Biochemist: Which surface does our nanobody cover? The target is an HPt domain-containing protein from an unclassified Oleiphilus.

Target sequence: MIDIDALSARLGNNATIVEKILGIFTTQYDSGAPVFESAITSGNTEEIYHLAHSLKGALANMCADEDAAAAAELESAARSGEIPEAHLVSEMEARIRAINEQIHTHLG

Starting nanobody: QVQLVESGGGLVQAGGSLRLACIASGRTSLIQAAAWFRQAPGKEREFVAAIQRIDDSTYYGESVKGRFTISRDNAKNTVYLQMNRLKPEDTAVYFCAALTFYSFGLDPADEYDFWGQGTQVTVSS

Predicted starting complex, target first:
């Protein structure tokens, strides 16, 4: 889950910038389709790596550290040339959905 | 995927100017920040400049502050580095790099996932 108070504090309590950062995430990750599905179906571990790396960075910068750690696990498997285990991918997708819901609730 | 191609490098005398361009293609809407790094022979890669998409804020390495200007042209998917008052110490291969997320720190090279192949800048004394 995003620590919105921590994020806001890092941004000098600038609500406009906070909302823009949250909106960048939903624009990129709230598309209705699972984030990793296409890359996993094609067996493209390089694409899985890039997706996981970008997601990890986004979550960490939004102060969602536990969710960023989950993305790092997918990143590590893909860096090794492996398809991440299905349950890890499913859990990551559930975390993404929860984050998107949190953002929508916050933005009102 | 994002592809980055640099151009504008070359040989220039000290005190001169060059303008580098970095043209992005592919899924360019994913780019949230772009940066220039440089690497001289036998030295580590050095942060030069970066620009954030969200507000066009710019950041500069201490060695280039006041001499270099980073800018972007969204219509052309291009980021520029205007280099003025060049010194022999600016001689390096210059790399364009891109981030796909908002970041509070733009100078760590290992955050950047997409890189160009580099363009040589040589400043003669």
């Amino acid at each position: 889950m995003i620590d919105i108070d921590a994020l806001s504090a890092r941004l000098g309590n600038n609500a406009t910038i906070v909302e823009k950062i949250l909106g960048i995430f939903t624009t990129q990750y709230d598309s209705g389709a699972p984030v990793f599905e296409s890359a996993i179906t094609s067996g493209n571990t390089e694409e899985i790596y890039h997706l996981a790396h970008s997601l990890k960075g986004a979550l960490a910068n939004m102060c969602a550290d536990e969710d960023a750690a989950a993305a790092a696990e997918l990143e590590s498997a893909a860096r090794s040339g492996e398809i991440p285990e299905a349950h890890l991918v499913s859990e990551m997708e559930a975390r993404i959905r929860a984050i998107n819901e949190q953002i929508h609730t916050h933005l009102g | 995927q994002v592809q980055l191609v640099e151009s504008g490098g070359g040989l220039v005398q000290a005190g001169g100017s060059l303008r580098l361009a970095c043209i992005a293609s592919g899924r360019t809407s994913l780019i949230q920040a772009a940066a220039w790094f440089r690497q001289a022979p036998g030295k580590e890669r050095e942060f030069v400049a970066a620009i954030q998409r969200i507000d066009d804020s710019t950041y500069y390495g201490e060695s280039v502050k006041g001499r270099f200007t980073i800018s972007r042209d969204n219509a052309k998917n291009t980021v520029y580095l205007q280099m003025n008052r060049l010194k022999p110490e600016d001689t390096a291969v210059y790399f364009c790099a891109a981030l796909t997320f908002y970041s509070f720190g733009l100078d760590p090279a290992d955050e950047y996932d997409f890189w160009g192949q580099g363009t040589q800048v040589t400043v003669s004394s």

Structural biologist: A helical face, including a greasy patch around target Leu7, Leu11 and Ile21 and a more polar stretch from His50 to Asn61. All structures and outcomes here are computed, not measured. Numbering runs sequentially along each chain, without an antibody scheme.

Biochemist: Call the best design so far the reference. In CDR3, Asp113 hydrogen-bonds to target His50 and rests against it and His53. What does D113A do?

Structural biologist: The model finds it about as likely to bind, so the reference stays. Alanine still touches target His53 and bonds to His50 through its backbone, suggesting the carboxylate adds little.

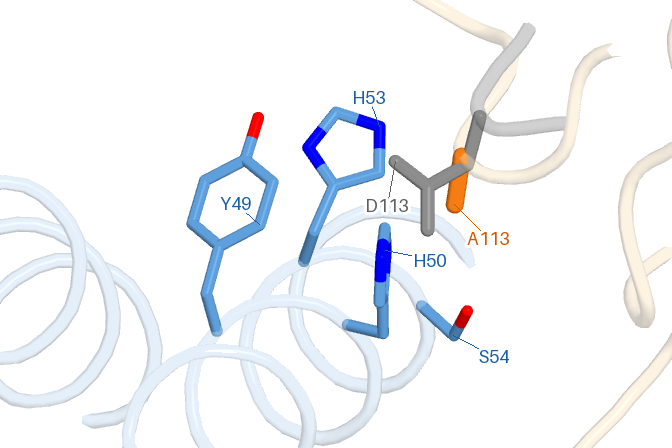
D113A beside target His50 and His53, with the old side chain gray, the new one orange and target residues blue. Here and below, any dashes link polar atoms that lie close in one sampled model; the text goes by what most predictions agree on, which may be fewer bonds.

Biochemist: And D113N, beside the same histidines?

Structural biologist: Far more likely to bind, by the model, and it becomes the reference. Asn113 hydrogen-bonds to target Ser54 and to both side chain and backbone of His50, though binder Ile54 loses target Ile24. An amide donates as well as accepts hydrogen bonds, which probably suits this site.

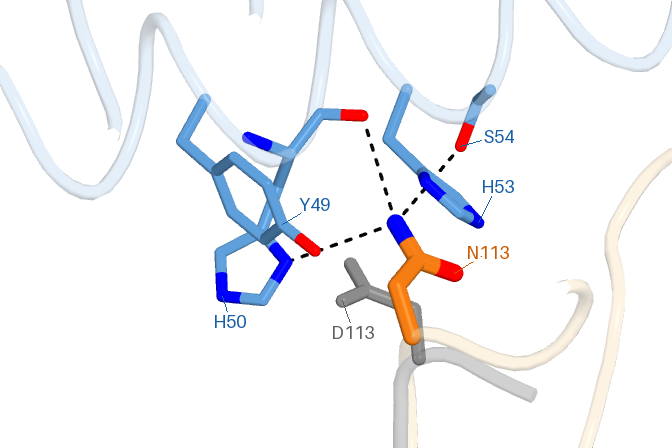
D113N with target His50, His53 and Ser54.

Biochemist: The backbone of binder Glu111 hydrogen-bonds to target His53. What about E111P?

Structural biologist: Predicted binding becomes far less likely. No reliable placement emerges; proline may distort the loop by restricting its backbone.

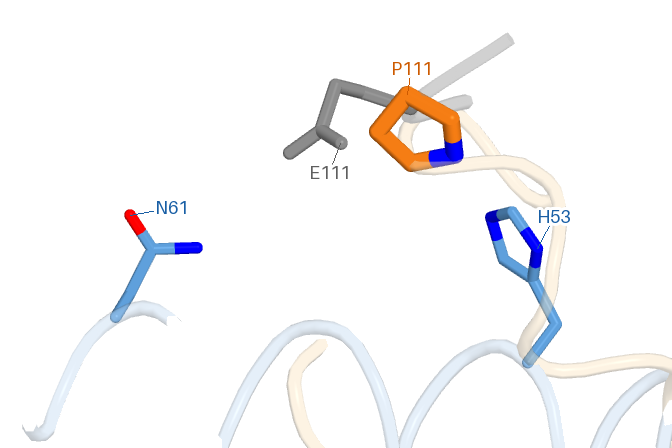
E111P overlaid on the reference pose, near target His53 and Asn61.

Biochemist: Binder Thr100 now makes a backbone hydrogen bond to target Gln28. How does T100I fare?

Structural biologist: The model rates it far less likely to bind and cannot settle on a pose. Isoleucine may be too bulky or greasy here.

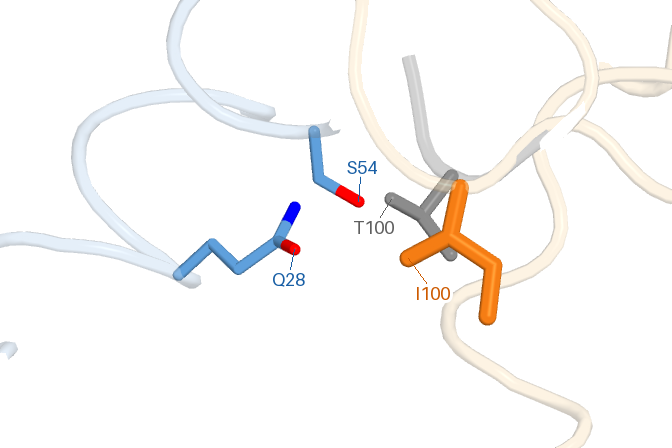
T100I overlaid on the reference pose, with target Gln28 and Ser54.

Biochemist: What of N113T, changing the amide that bonds to target His50 and Ser54?

Structural biologist: Much less likely to bind, in the prediction. Threonine keeps a bond to target Ser54 but only leans on His50, so the lost hydrogen bonds probably matter in this background.

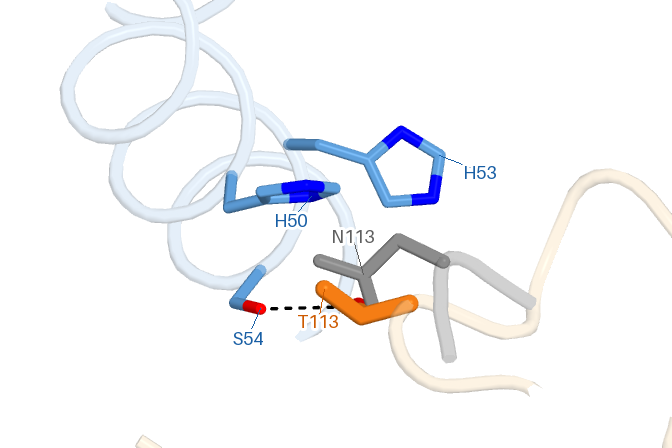
N113T with target His50, His53 and Ser54.

Biochemist: In CDR2, Ile54 lies against target Lys20. What happens with I54E?

Structural biologist: The computed chance of binding drops sharply, leaving no dependable pose. Glutamate could in principle pair with lysine, but nonpolar contact with its hydrocarbon stem may matter more.

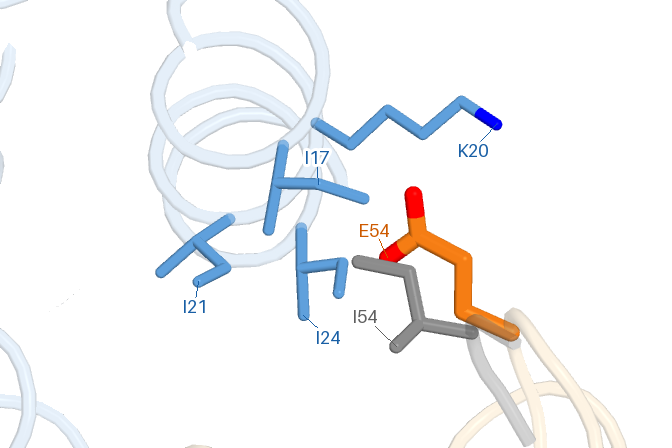
I54E overlaid on the reference pose, near target Ile17, Lys20, Ile21 and Ile24.

Biochemist: Binder Ser103 only grazes target Asn61. And S103A?

Structural biologist: Less likely to bind, by the model. Alanine grazes the same residue, while binder Thr100 loses its bond to target Gln28. The hydroxyl may help shape the loop.

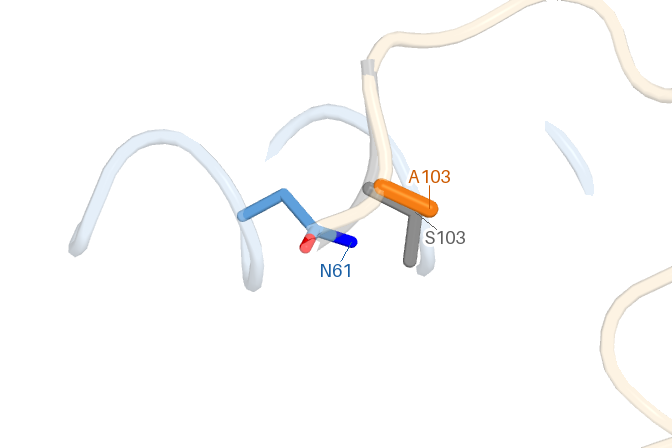
S103A beside target Asn61.

Biochemist: And S103G, at that same glancing contact?

Structural biologist: This variant is predicted far less likely to bind. The contact stays marginal, the backbone bond to target Asn61 shifts from binder Phe104 to Tyr102, and binder Asn113 adds one to target His50. Glycine's flexibility may let the loop rearrange.

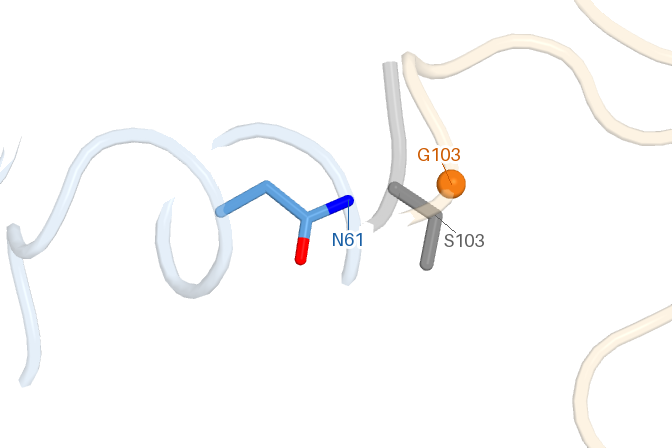
S103G beside target Asn61.

Biochemist: What about L30R+E111Q+N113T? Leu30, in CDR1, touches target Gln28; binder Glu111 bonds to target His53, and Asn113 to target His50 and Ser54.

Structural biologist: The model makes it more likely to bind, and all three carry forward. Arg30 hydrogen-bonds to target Gln28 and Tyr29, Gln111 just brushes target His53, and Thr113 bonds to target His53 and Ser54. Binder Phe101 loses contact with target Ser54. N113T alone is unfavorable, so context seems to matter, and no single replacement earns the credit.

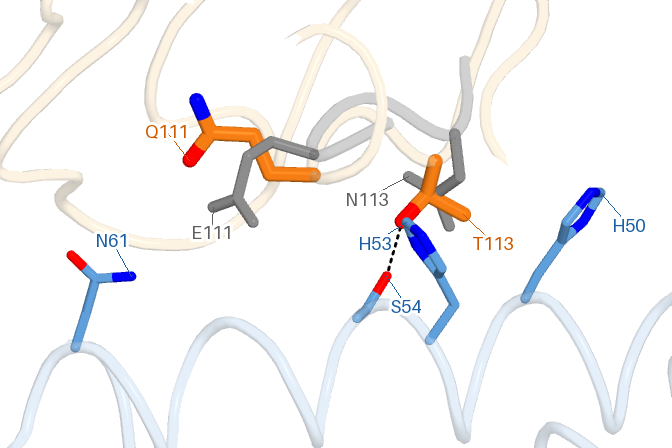
N113T and E111Q with target His50, His53, Ser54 and Asn61.

Biochemist: Binder Leu106 has no persistent target contact. What does L106V do?

Structural biologist: It leaves binding far less likely, by the model, with the pose uncertain. Contacts don't explain this; perhaps leucine supports the fold of CDR3.

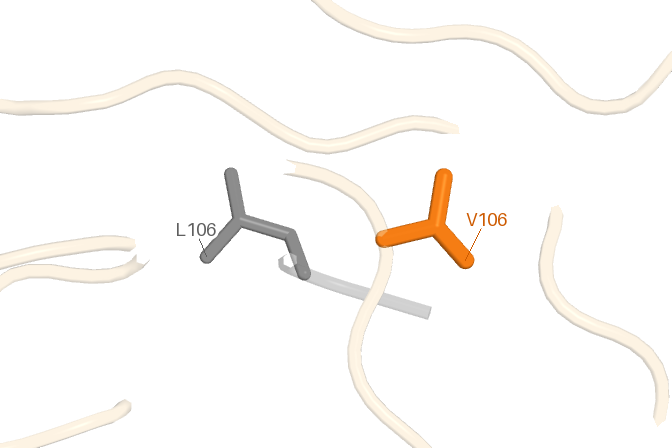
L106V, with no target residue near enough to draw.

Biochemist: Binder Pro108 also lacks a steady contact. And P108E?

Structural biologist: More likely to bind, the model says, making it the reference. Glu108 has no lasting contact either, but binder Gln111 gains a hydrogen bond to target Asn61, while Arg30 loses its bond to target Tyr29. The effect is probably indirect, through loop shape.

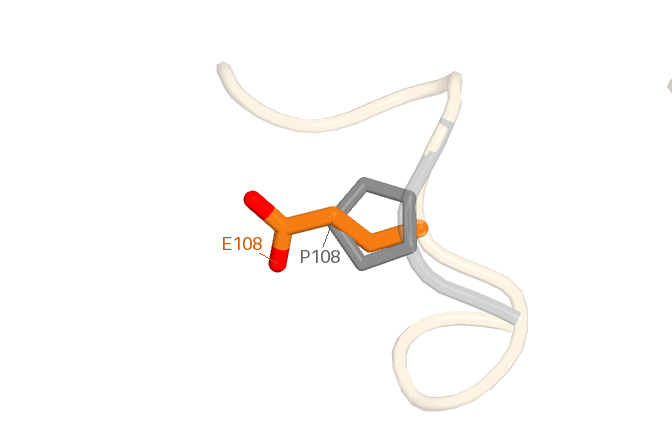
P108E, with no target residue within drawing range.

Biochemist: How about T100L+Y102L+S103G? Those binder positions respectively bond to target Gln28, rest on Leu11 and Ile21, and skim Asn61.

Structural biologist: Binding is predicted far less likely, and no clear pose appears. S103G is already unfavorable alone, but the three effects cannot be separated.

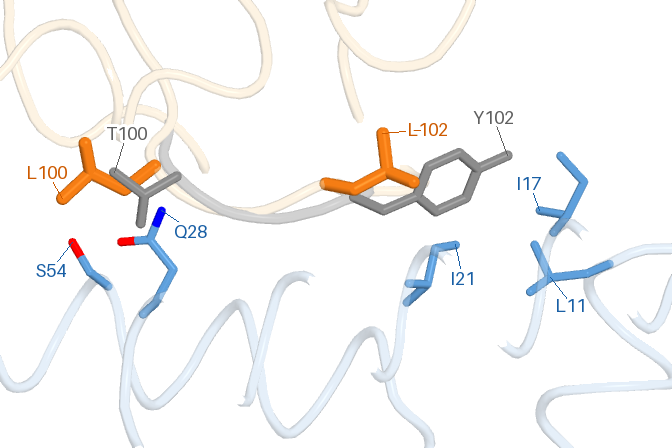
Y102L and T100L with target Leu11, Ile21, Gln28 and Ser54.

Biochemist: And Y102L+S103G+T113V, where binder Thr113 touches target His50 and bonds to His53 and Ser54?

Structural biologist: Again far less likely to bind by the model, without a trustworthy placement. Valine lacks threonine's hydroxyl, though either accompanying replacement could be responsible.

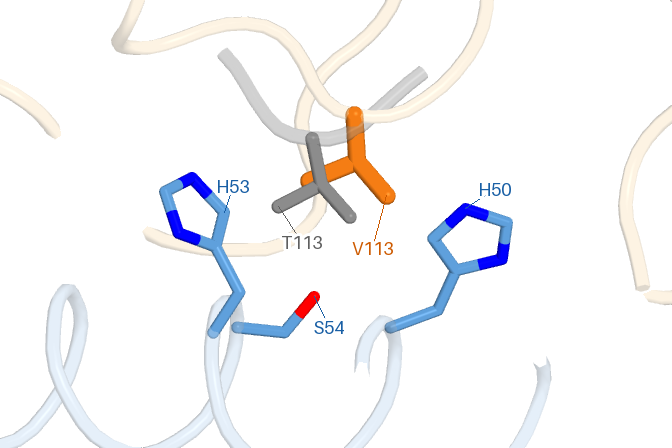
T113V with target His50, His53 and Ser54.

Biochemist: What does T100S do, at the backbone bond to target Gln28?

Structural biologist: The predicted likelihood is essentially unchanged, so threonine stays. Serine keeps that bond, and binder Phe101 regains target Ser54. A small hydroxyl side chain appears sufficient.

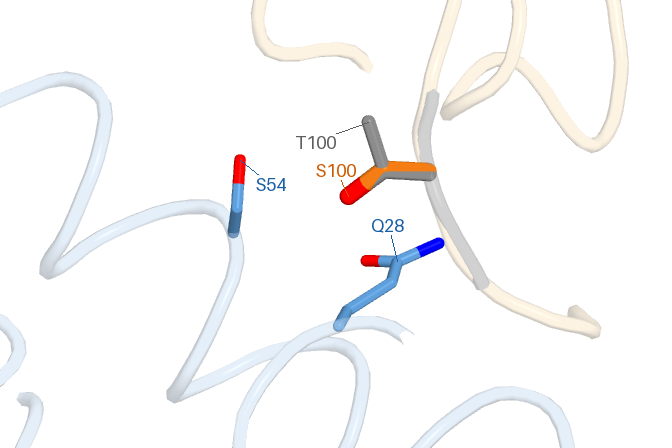
T100S with target Gln28 and Ser54.

Biochemist: Binder Arg30 both touches and hydrogen-bonds to target Gln28. What about R30L?

Structural biologist: About equally likely to bind, by the model, and arginine stays. Leucine keeps the contact without the bonds, so they seem dispensable.

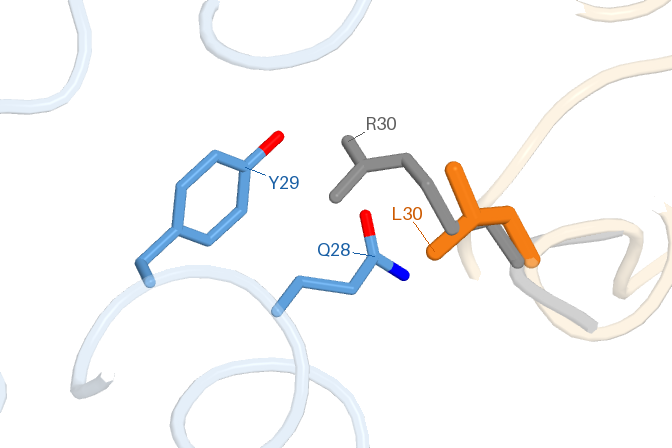
R30L with target Gln28 and Tyr29.

Biochemist: Binder Phe104 nestles against target Leu7, Arg10, Leu11 and Asn61. And F104W?

Structural biologist: The model finds it less likely to bind. Tryptophan keeps the backbone bond to target Asn61 and reaches Cys63, but loses Leu11. The larger ring probably fits this patch less well.

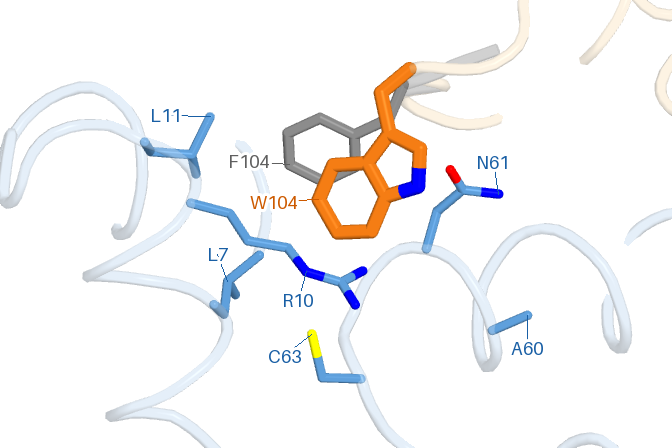
F104W among target Leu7, Arg10, Leu11, Asn61 and Cys63.

Biochemist: What of F101L+S103T+F104E? Binder Phe101 covers target Gly57, Ala58 and Asn61; the other two graze Asn61 and fill that leucine patch.

Structural biologist: Far less likely to bind, as modelled, with no settled pose. Losing two rings and putting charge against leucines are plausible causes, though none is isolated.

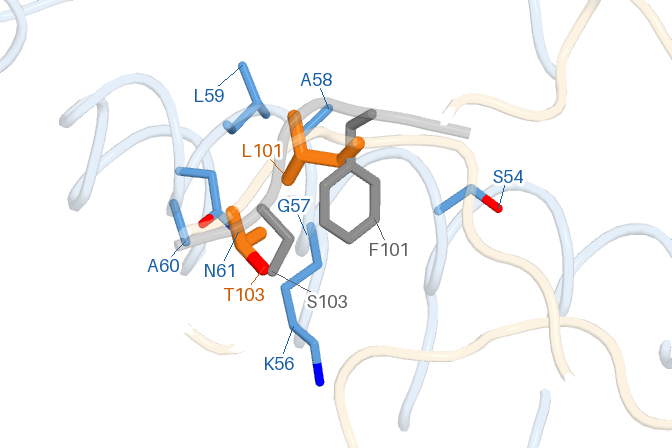
F101L and S103T overlaid on the reference pose, near target Gly57, Ala58 and Asn61.

Biochemist: Which design comes out best overall?

Structural biologist: L30R+P108E+E111Q+D113T. By the model, it is far more likely to bind than the start, with a confidently predicted interface.

Its sequence: QVQLVESGGGLVQAGGSLRLACIASGRTSRIQAAAWFRQAPGKEREFVAAIQRIDDSTYYGESVKGRFTISRDNAKNTVYLQMNRLKPEDTAVYFCAALTFYSFGLDEADQYTFWGQGTQVTVSS

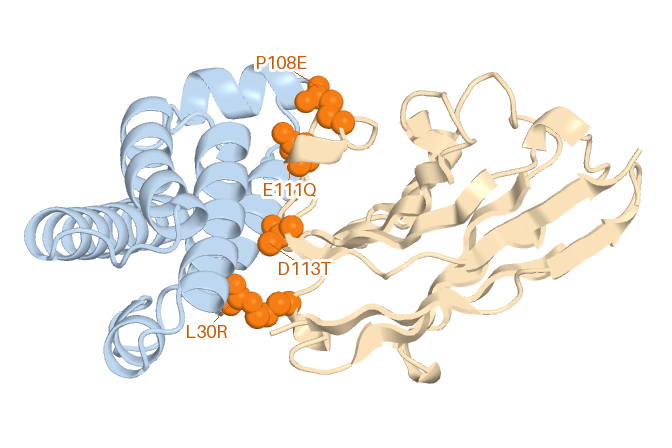
The final complex, target pale blue and binder pale orange, with side chains differing from the start as orange spheres.

Biochemist: So what does this target want from a binder?

Structural biologist: The predictions favor an aromatic CDR3: Phe101 over target Gly57 and Ala58, Tyr102 against target Leu11 and Ile21, and Phe104 at the leucine patch, where it outperforms tryptophan. Nonpolar binder Ile54 covers target Ile17 and Lys20.

Facing target His50, His53 and Ser54, they favor a neutral hydrogen-bonding residue at binder position 113: asparagine, or threonine with its accompanying replacements. On the binder, position 100 suits threonine or serine, position 30 accepts arginine or leucine, and position 108 prefers glutamate to proline.

They argue against bulky nonpolar residues at binder position 100, glutamate at 54 and proline at 111, and against trimming Ser103 or Leu106, even though those two make little or no contact with the target.